# Side-chain changes in a nanobody against a ubiquitin-like domain

The site on this ubiquitin-like domain-containing protein mixes nonpolar side chains with acidic and basic ones across strands and loops. A binder has to cover the nonpolar surface while accommodating charges that are costly to take out of water. All structures here were computer models, and their effects on binding were predicted, not measured.

Target sequence: MILVDIYVPSFDKEYDFHLDEKTPISILLEEITEMISQKEQCDMKGNLSELMLCSYESREILTNTKTLKECNVITGSRLLLL

Starting nanobody: QVQLVESGGGLVQAGGSLRLSCAASGRVLNSKVQGWFRQAPGKEREFVAAIVLKDDDTYYADSVKGRFTISRDNAKNTVYLQMNSLKPEDTAVYYCAARPFVDPLKGPGLYRYWGQGTQVTVSS

A model of the two together, with the target as the first chain:
Amino acid sequence: MILVDIYVPSFDKEYDFHLDEKTPISILLEEITEMISQKEQCDMKGNLSELMLCSYESREILTNTKTLKECNVITGSRLLLL
Amino acid sequence: QVQLVESGGGLVQAGGSLRLSCAASGRVLNSKVQGWFRQAPGKEREFVAAIVLKDDDTYYADSVKGRFTISRDNAKNTVYLQMNSLKPEDTAVYYCAARPFVDPLKGPGLYRYWGQGTQVTVSS
Repeated sequence: MILVDIYVPSFDKEYDFHLDEKTPISILLEEITEMISQKEQCDMKGNLSELMLCSYESREILTNTKTLKECNVITGSRLLLL
Repeated sequence: QVQLVESGGGLVQAGGSLRLSCAASGRVLNSKVQGWFRQAPGKEREFVAAIVLKDDDTYYADSVKGRFTISRDNAKNTVYLQMNSLKPEDTAVYYCAARPFVDPLKGPGLYRYWGQGTQVTVSS
């Protein structure tokens, strides 16, 4: 488990997540959207295949079929949900 | 209802330039992220560029970095894609996309809305 900060521009909010760095990012996106839905008390639906997780610092798009570990994401990393 | 209108596509020789425009109206006027995707024949739609409208932070696919520039004119509700040093492999239908803050018909969500697309053809 690693602790990351995810900025969601659509909501103009940052969220802290404890995420399994060994889980594929495509699966993490499902978990992230579900947790945000609970925090915002809204049904946060959309096409999950269109979401992209990005590194805030490097401006790189993280490949959905990789893990956070394979993308060298560590605790304290700042991510962005596009 | 949701209106994203692309323009500026066409036929251009390799090495040339085009500027695409995407005019937003309706519920996409409150968008926080706008961008461009493209789809070549027989391929899946791929990300090209995005701009975060709060701070103008930009993101690019590796295949277009250094050649394409996304920008905006907030007064006209228009986002641009300046495409330089065009290559035949850039040939595709280019789609404008936006992610509004709240969809008045669907409520809050992570919806991405699409224009109808504009053809870009780069000849050798």

Numbering runs sequentially along each chain, without an antibody scheme. Each trial changed one nanobody residue in the parent sequence, meaning the best design up to that point.

## Trial 1: D57A

D57 in CDR2 lay against target R59 and formed a salt bridge with it. The alanine variant ranked higher and became the parent sequence. A57 only grazed R59. Binder A50 gained contact with target L82, and binder K54 traded its salt bridge with target D12 for packing on Y7. The smaller side chain may have let CDR2 settle closer, outweighing the lost charge pairs.

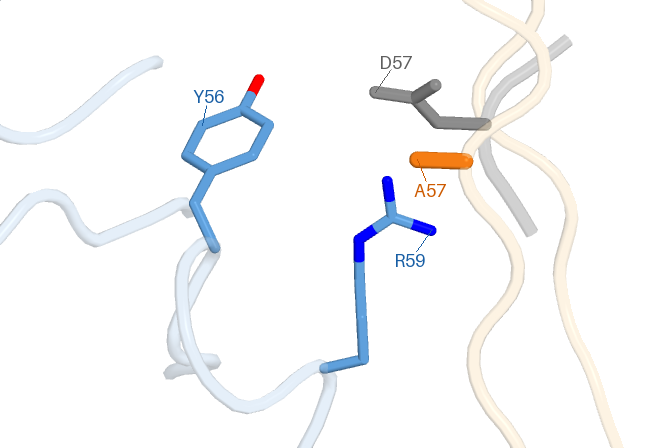
D57A beside target Y56 and R59, with the old side chain gray, the new one orange and target residues blue. The close-ups each come from a single predicted structure, whose polar contacts are dashed; a bond that most other predictions lack is treated as absent in the text.

## Trial 2: K106P

K106 in CDR3 had no consistent contact with the target. Proline was strongly disfavored by the calculation, and no reliable binding pose emerged. Lost contacts could not explain this, but proline's restricted backbone may have distorted the loop.

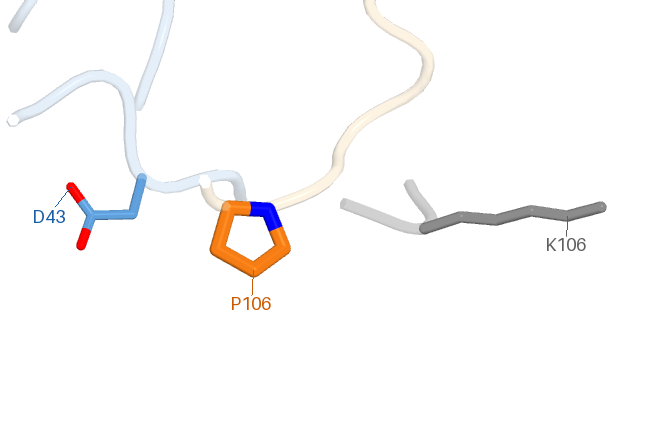
K106P overlaid on the parent's pose, with target D43.

## Trial 3: L110N

L110 in CDR3 rested on target M44 and L51. With asparagine, the design ranked far lower. The model could not place it confidently, perhaps because a polar amide suited this nonpolar patch poorly.

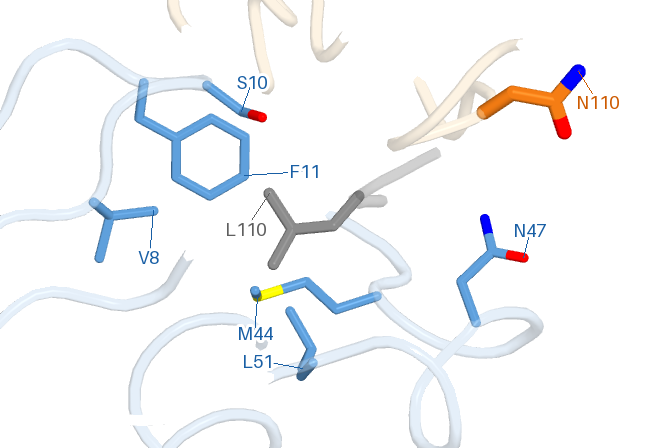
L110N overlaid on the parent's pose, with target F11, M44, N47 and L51.

## Trial 4: R99S

R99 in CDR3 packed against L82, the last residue of the target sequence, and hydrogen-bonded to its backbone. Serine was expected to hurt binding severely. No dependable pose remained. Serine was probably too short to reach L82, though arginine may also have supported the loop's shape.

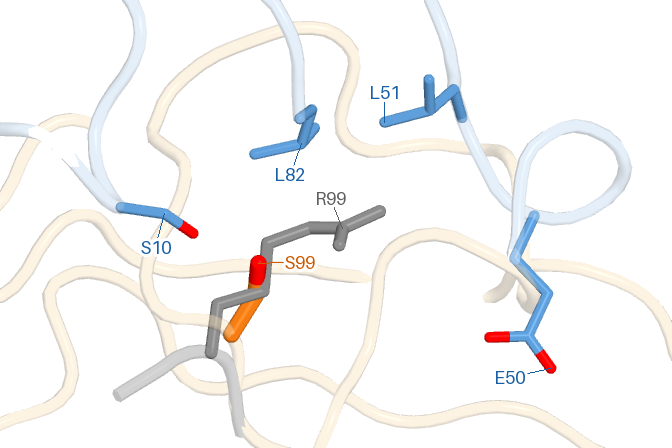
R99S overlaid on the parent's pose, with target S10, E50, L51 and L82.

## Trial 5: Y59F

Y59 in CDR2 covered target C54, R59, L80 and L82. The calculation favored removing its hydroxyl, and Y59F was carried forward. F59 kept C54, R59 and L80 and touched Y56 in place of L82. Binder V52 gained packing on target Y7 and L80, and binder D55 a hydrogen bond to Y56, while binder R99 and P104 lost packing on target L82 and E40, respectively. A ring with no hydroxyl to bury plausibly sat better here.

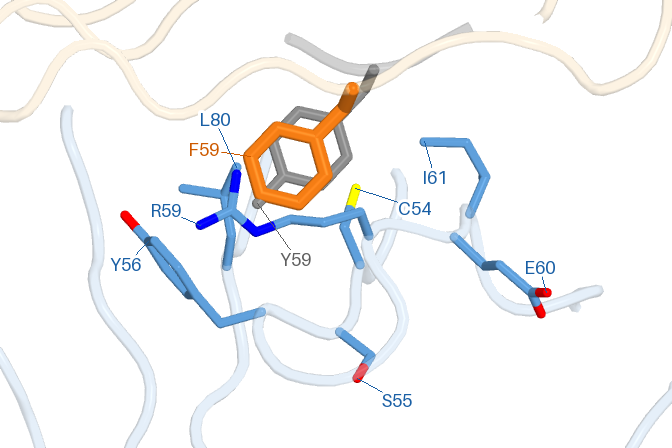
Y59F with target C54, Y56, R59 and L80.

## Trial 6: V102Q

V102 in CDR3 shared a backbone-to-backbone hydrogen bond with target S10. Glutamine left the ranking about level, and the parent sequence stayed. Q102 only brushed S10, so the loss of that bond apparently cost little.

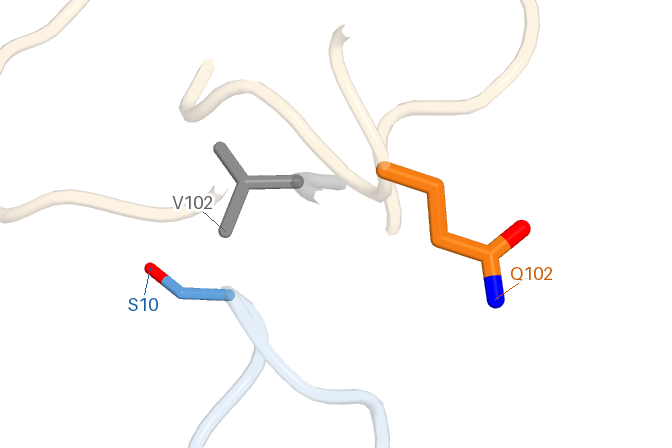
V102Q beside target S10.

## Trial 7: F59L

Binder F59 contacted target C54, Y56, R59 and L80. The leucine variant ranked lower. L59 held C54 and R59 but lost Y56 and L80, although binder R99 regained packing on L82. Spanning this patch seemed to take a broad ring as well as nonpolar character.

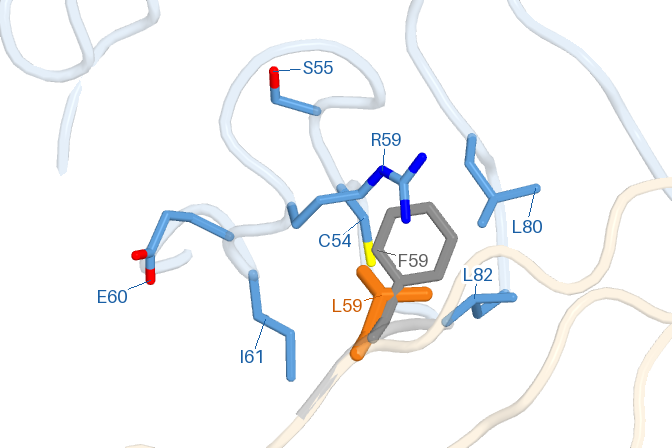
F59L with target C54, R59, L80 and L82.

## Trial 8: V52P

V52 in CDR2 sat against target Y7 and L80. The calculation heavily disfavored proline. P52 made only glancing contact with Y7, Y56 and L80, suggesting that it could not reproduce valine's packing and may have bent the backbone.

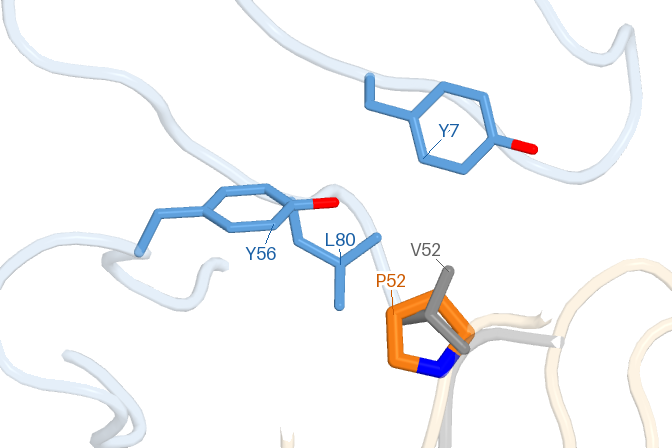
V52P with target Y7, Y56 and L80.

## Trial 9: A57Y

Binder A57 now nestled against target Y56. Tyrosine ranked far below it. Y57 packed on Y56 and R59 and hydrogen-bonded to the Y56 backbone, but binder D55 lost its hydrogen bond to Y56. The bulky ring may have displaced CDR2 despite adding contacts, which would fit alanine's earlier advantage over aspartate.

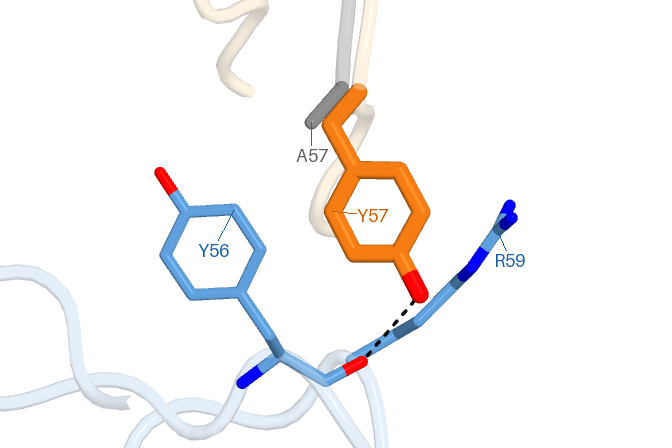
A57Y beside target Y56 and R59.

## Trial 10: L110V

Binder L110 now touched target M44, K45, G46 and L51, with a backbone hydrogen bond to K45. Valine was expected neither to help nor to hurt appreciably, and was not kept. V110 packed on N47 instead. Binder R99 regained packing on target L82, while binder R112 lost a salt bridge with target E50. Set beside L110N, this suggested that nonpolar character mattered more than leucine's particular contacts.

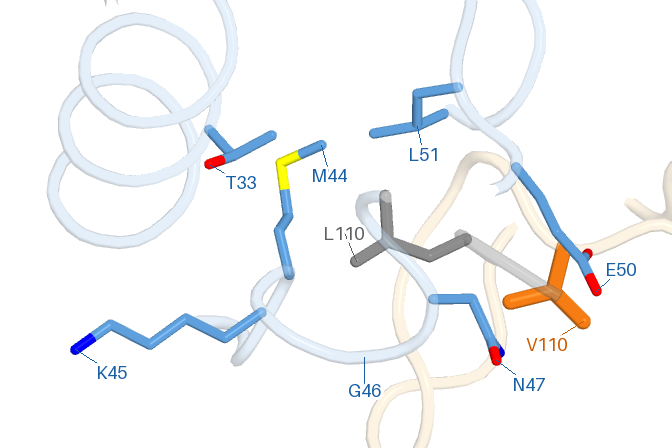
L110V with target M44, K45, G46, N47 and L51.

## Trial 11: G109E

G109 in CDR3 only skimmed target S10 and K45. Glutamate ranked about the same and was set aside. E109 stayed just as peripheral, forming no salt bridge with K45. Binder K54 paired again with target D12, without evident benefit.

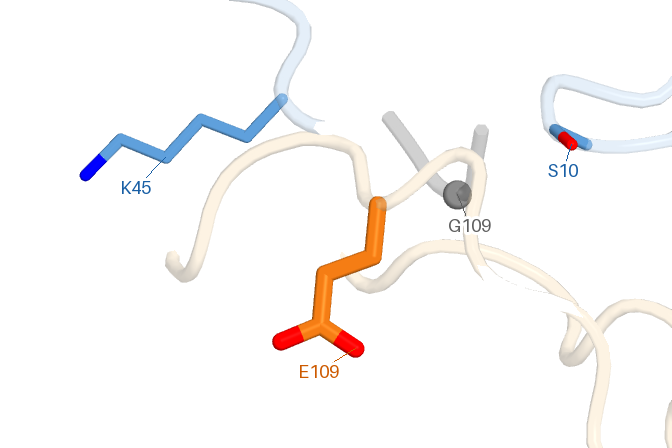
G109E near target S10 and K45.

## Trial 12: G109N

The same glycine, at the fringe of target S10 and K45, was changed to asparagine. The calculation showed no real preference, so glycine remained. N109 grazed only S10, consistent with an edge position that had room for polar side chains.

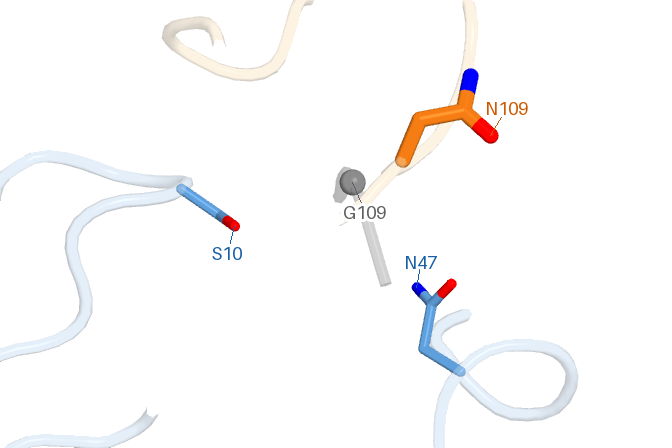
G109N near target S10 and N47.

## Trial 13: P104L

P104 in CDR3 leaned on target F11. Leucine scarcely moved the ranking and was not adopted. L104 had no persistent target contact, implying that proline's packing on F11 was dispensable.

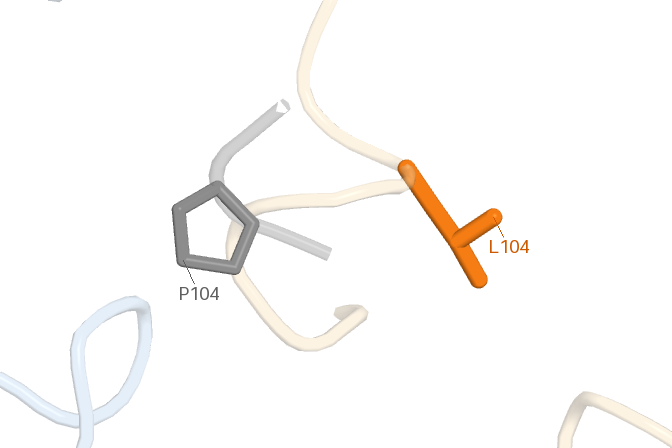
P104L with the parent overlaid on the variant's pose and no target residue near enough to draw.

## Trial 14: V33I

V33 in CDR1 contacted target P9 and L82. Isoleucine ranked roughly level, leaving the parent sequence unchanged. I33 additionally reached L80, binder K54 formed a salt bridge with target D12, and the backbone of binder T58 hydrogen-bonded to target R59. Why these additions brought no gain was unclear.

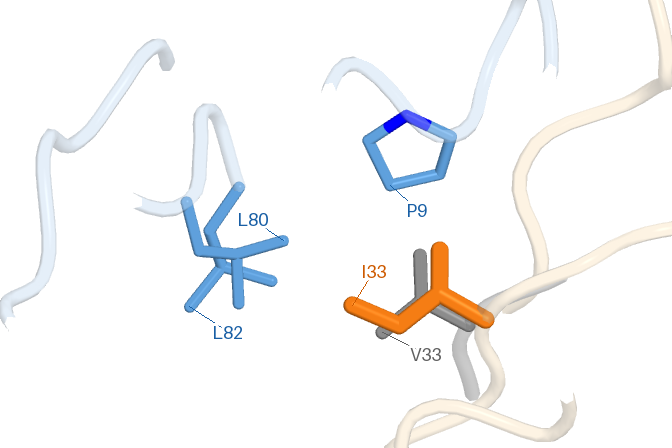
V33I with target P9, L80 and L82.

## Trial 15: F101L

F101 in CDR3 packed against target F11 and D12. Leucine was expected to help, and the mutation joined the parent sequence. L101 touched the same residues, so the contacts did not explain the gain. A smaller, more flexible side chain may simply have fitted this loop better.

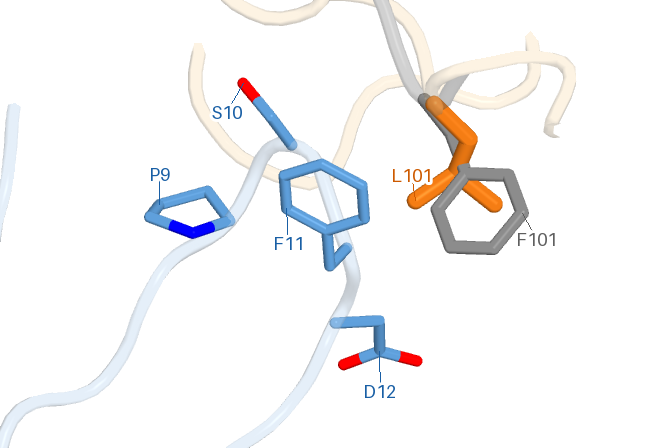
F101L with target P9, S10, F11 and D12.

## Trial 16: G107S

G107 in CDR3 lay at the margin of target C42. The serine variant ranked about even and was not retained. S107 made no lasting contact, suggesting that this position contributed little directly.

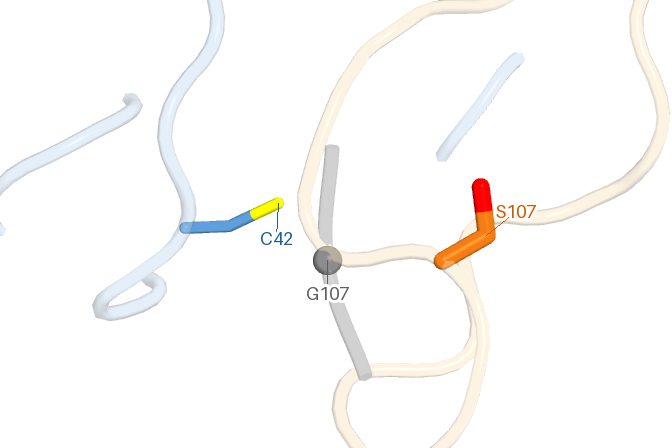
G107S near target C42.

## Trial 17: V102Q

Binder V102, now packed on target S10 and F11 and backbone-bonded to S10, was again changed to glutamine. Once more the calculation favored neither, and valine stayed. Q102 preserved those contacts, as might be expected where the backbone does much of the work. In the framework, the salt bridge from K65 to target E60 disappeared, as did the like-charge approach of D62 to E60, possibly offsetting each other.

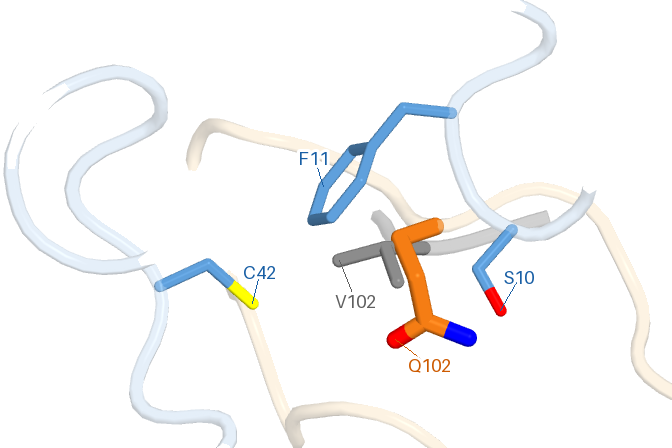
V102Q with target S10, F11 and C42.

## The final design

The best design combined D57A, Y59F and F101L. It ranked far higher than the start, and its interface was predicted with confidence.

Final nanobody: QVQLVESGGGLVQAGGSLRLSCAASGRVLNSKVQGWFRQAPGKEREFVAAIVLKDDATFYADSVKGRFTISRDNAKNTVYLQMNSLKPEDTAVYYCAARPLVDPLKGPGLYRYWGQGTQVTVSS

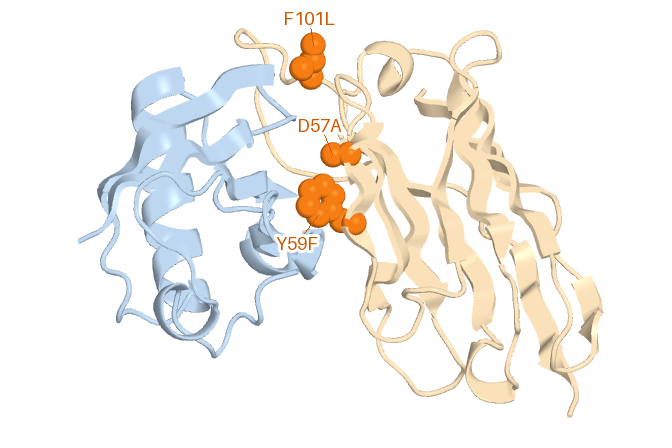
The final complex, with the target pale blue, the binder pale orange and the side chains changed from the start as orange spheres.

## What this target wants from a binder

The predictions favored close nonpolar packing on the target's strands. In CDR2, that meant phenylalanine at 59 across target C54, Y56, R59 and L80, valine at 52 against Y7 and L80, and a small alanine at 57 beside Y56. Binder V33, F37, F47 and A50 together covered target P9, M52, I61 and L82, though only V33 was varied.

In CDR3, the models preferred leucine to phenylalanine at 101, against target F11 and D12, and accepted leucine or valine at 110, near M44, N47 and L51. They also favored arginine over serine at 99, even though R112 supplied the hydrogen bond to the target's L82 backbone in the final model. Binder positions 102, 104, 107 and 109 tolerated the substitutions tried.

The changes to avoid, by these predictions, were proline at 52 or 106, a bulky ring at 57, leucine at 59, a polar amide at 110 and serine at 99. Extra contacts and salt bridges alone were a poor guide to predicted binding.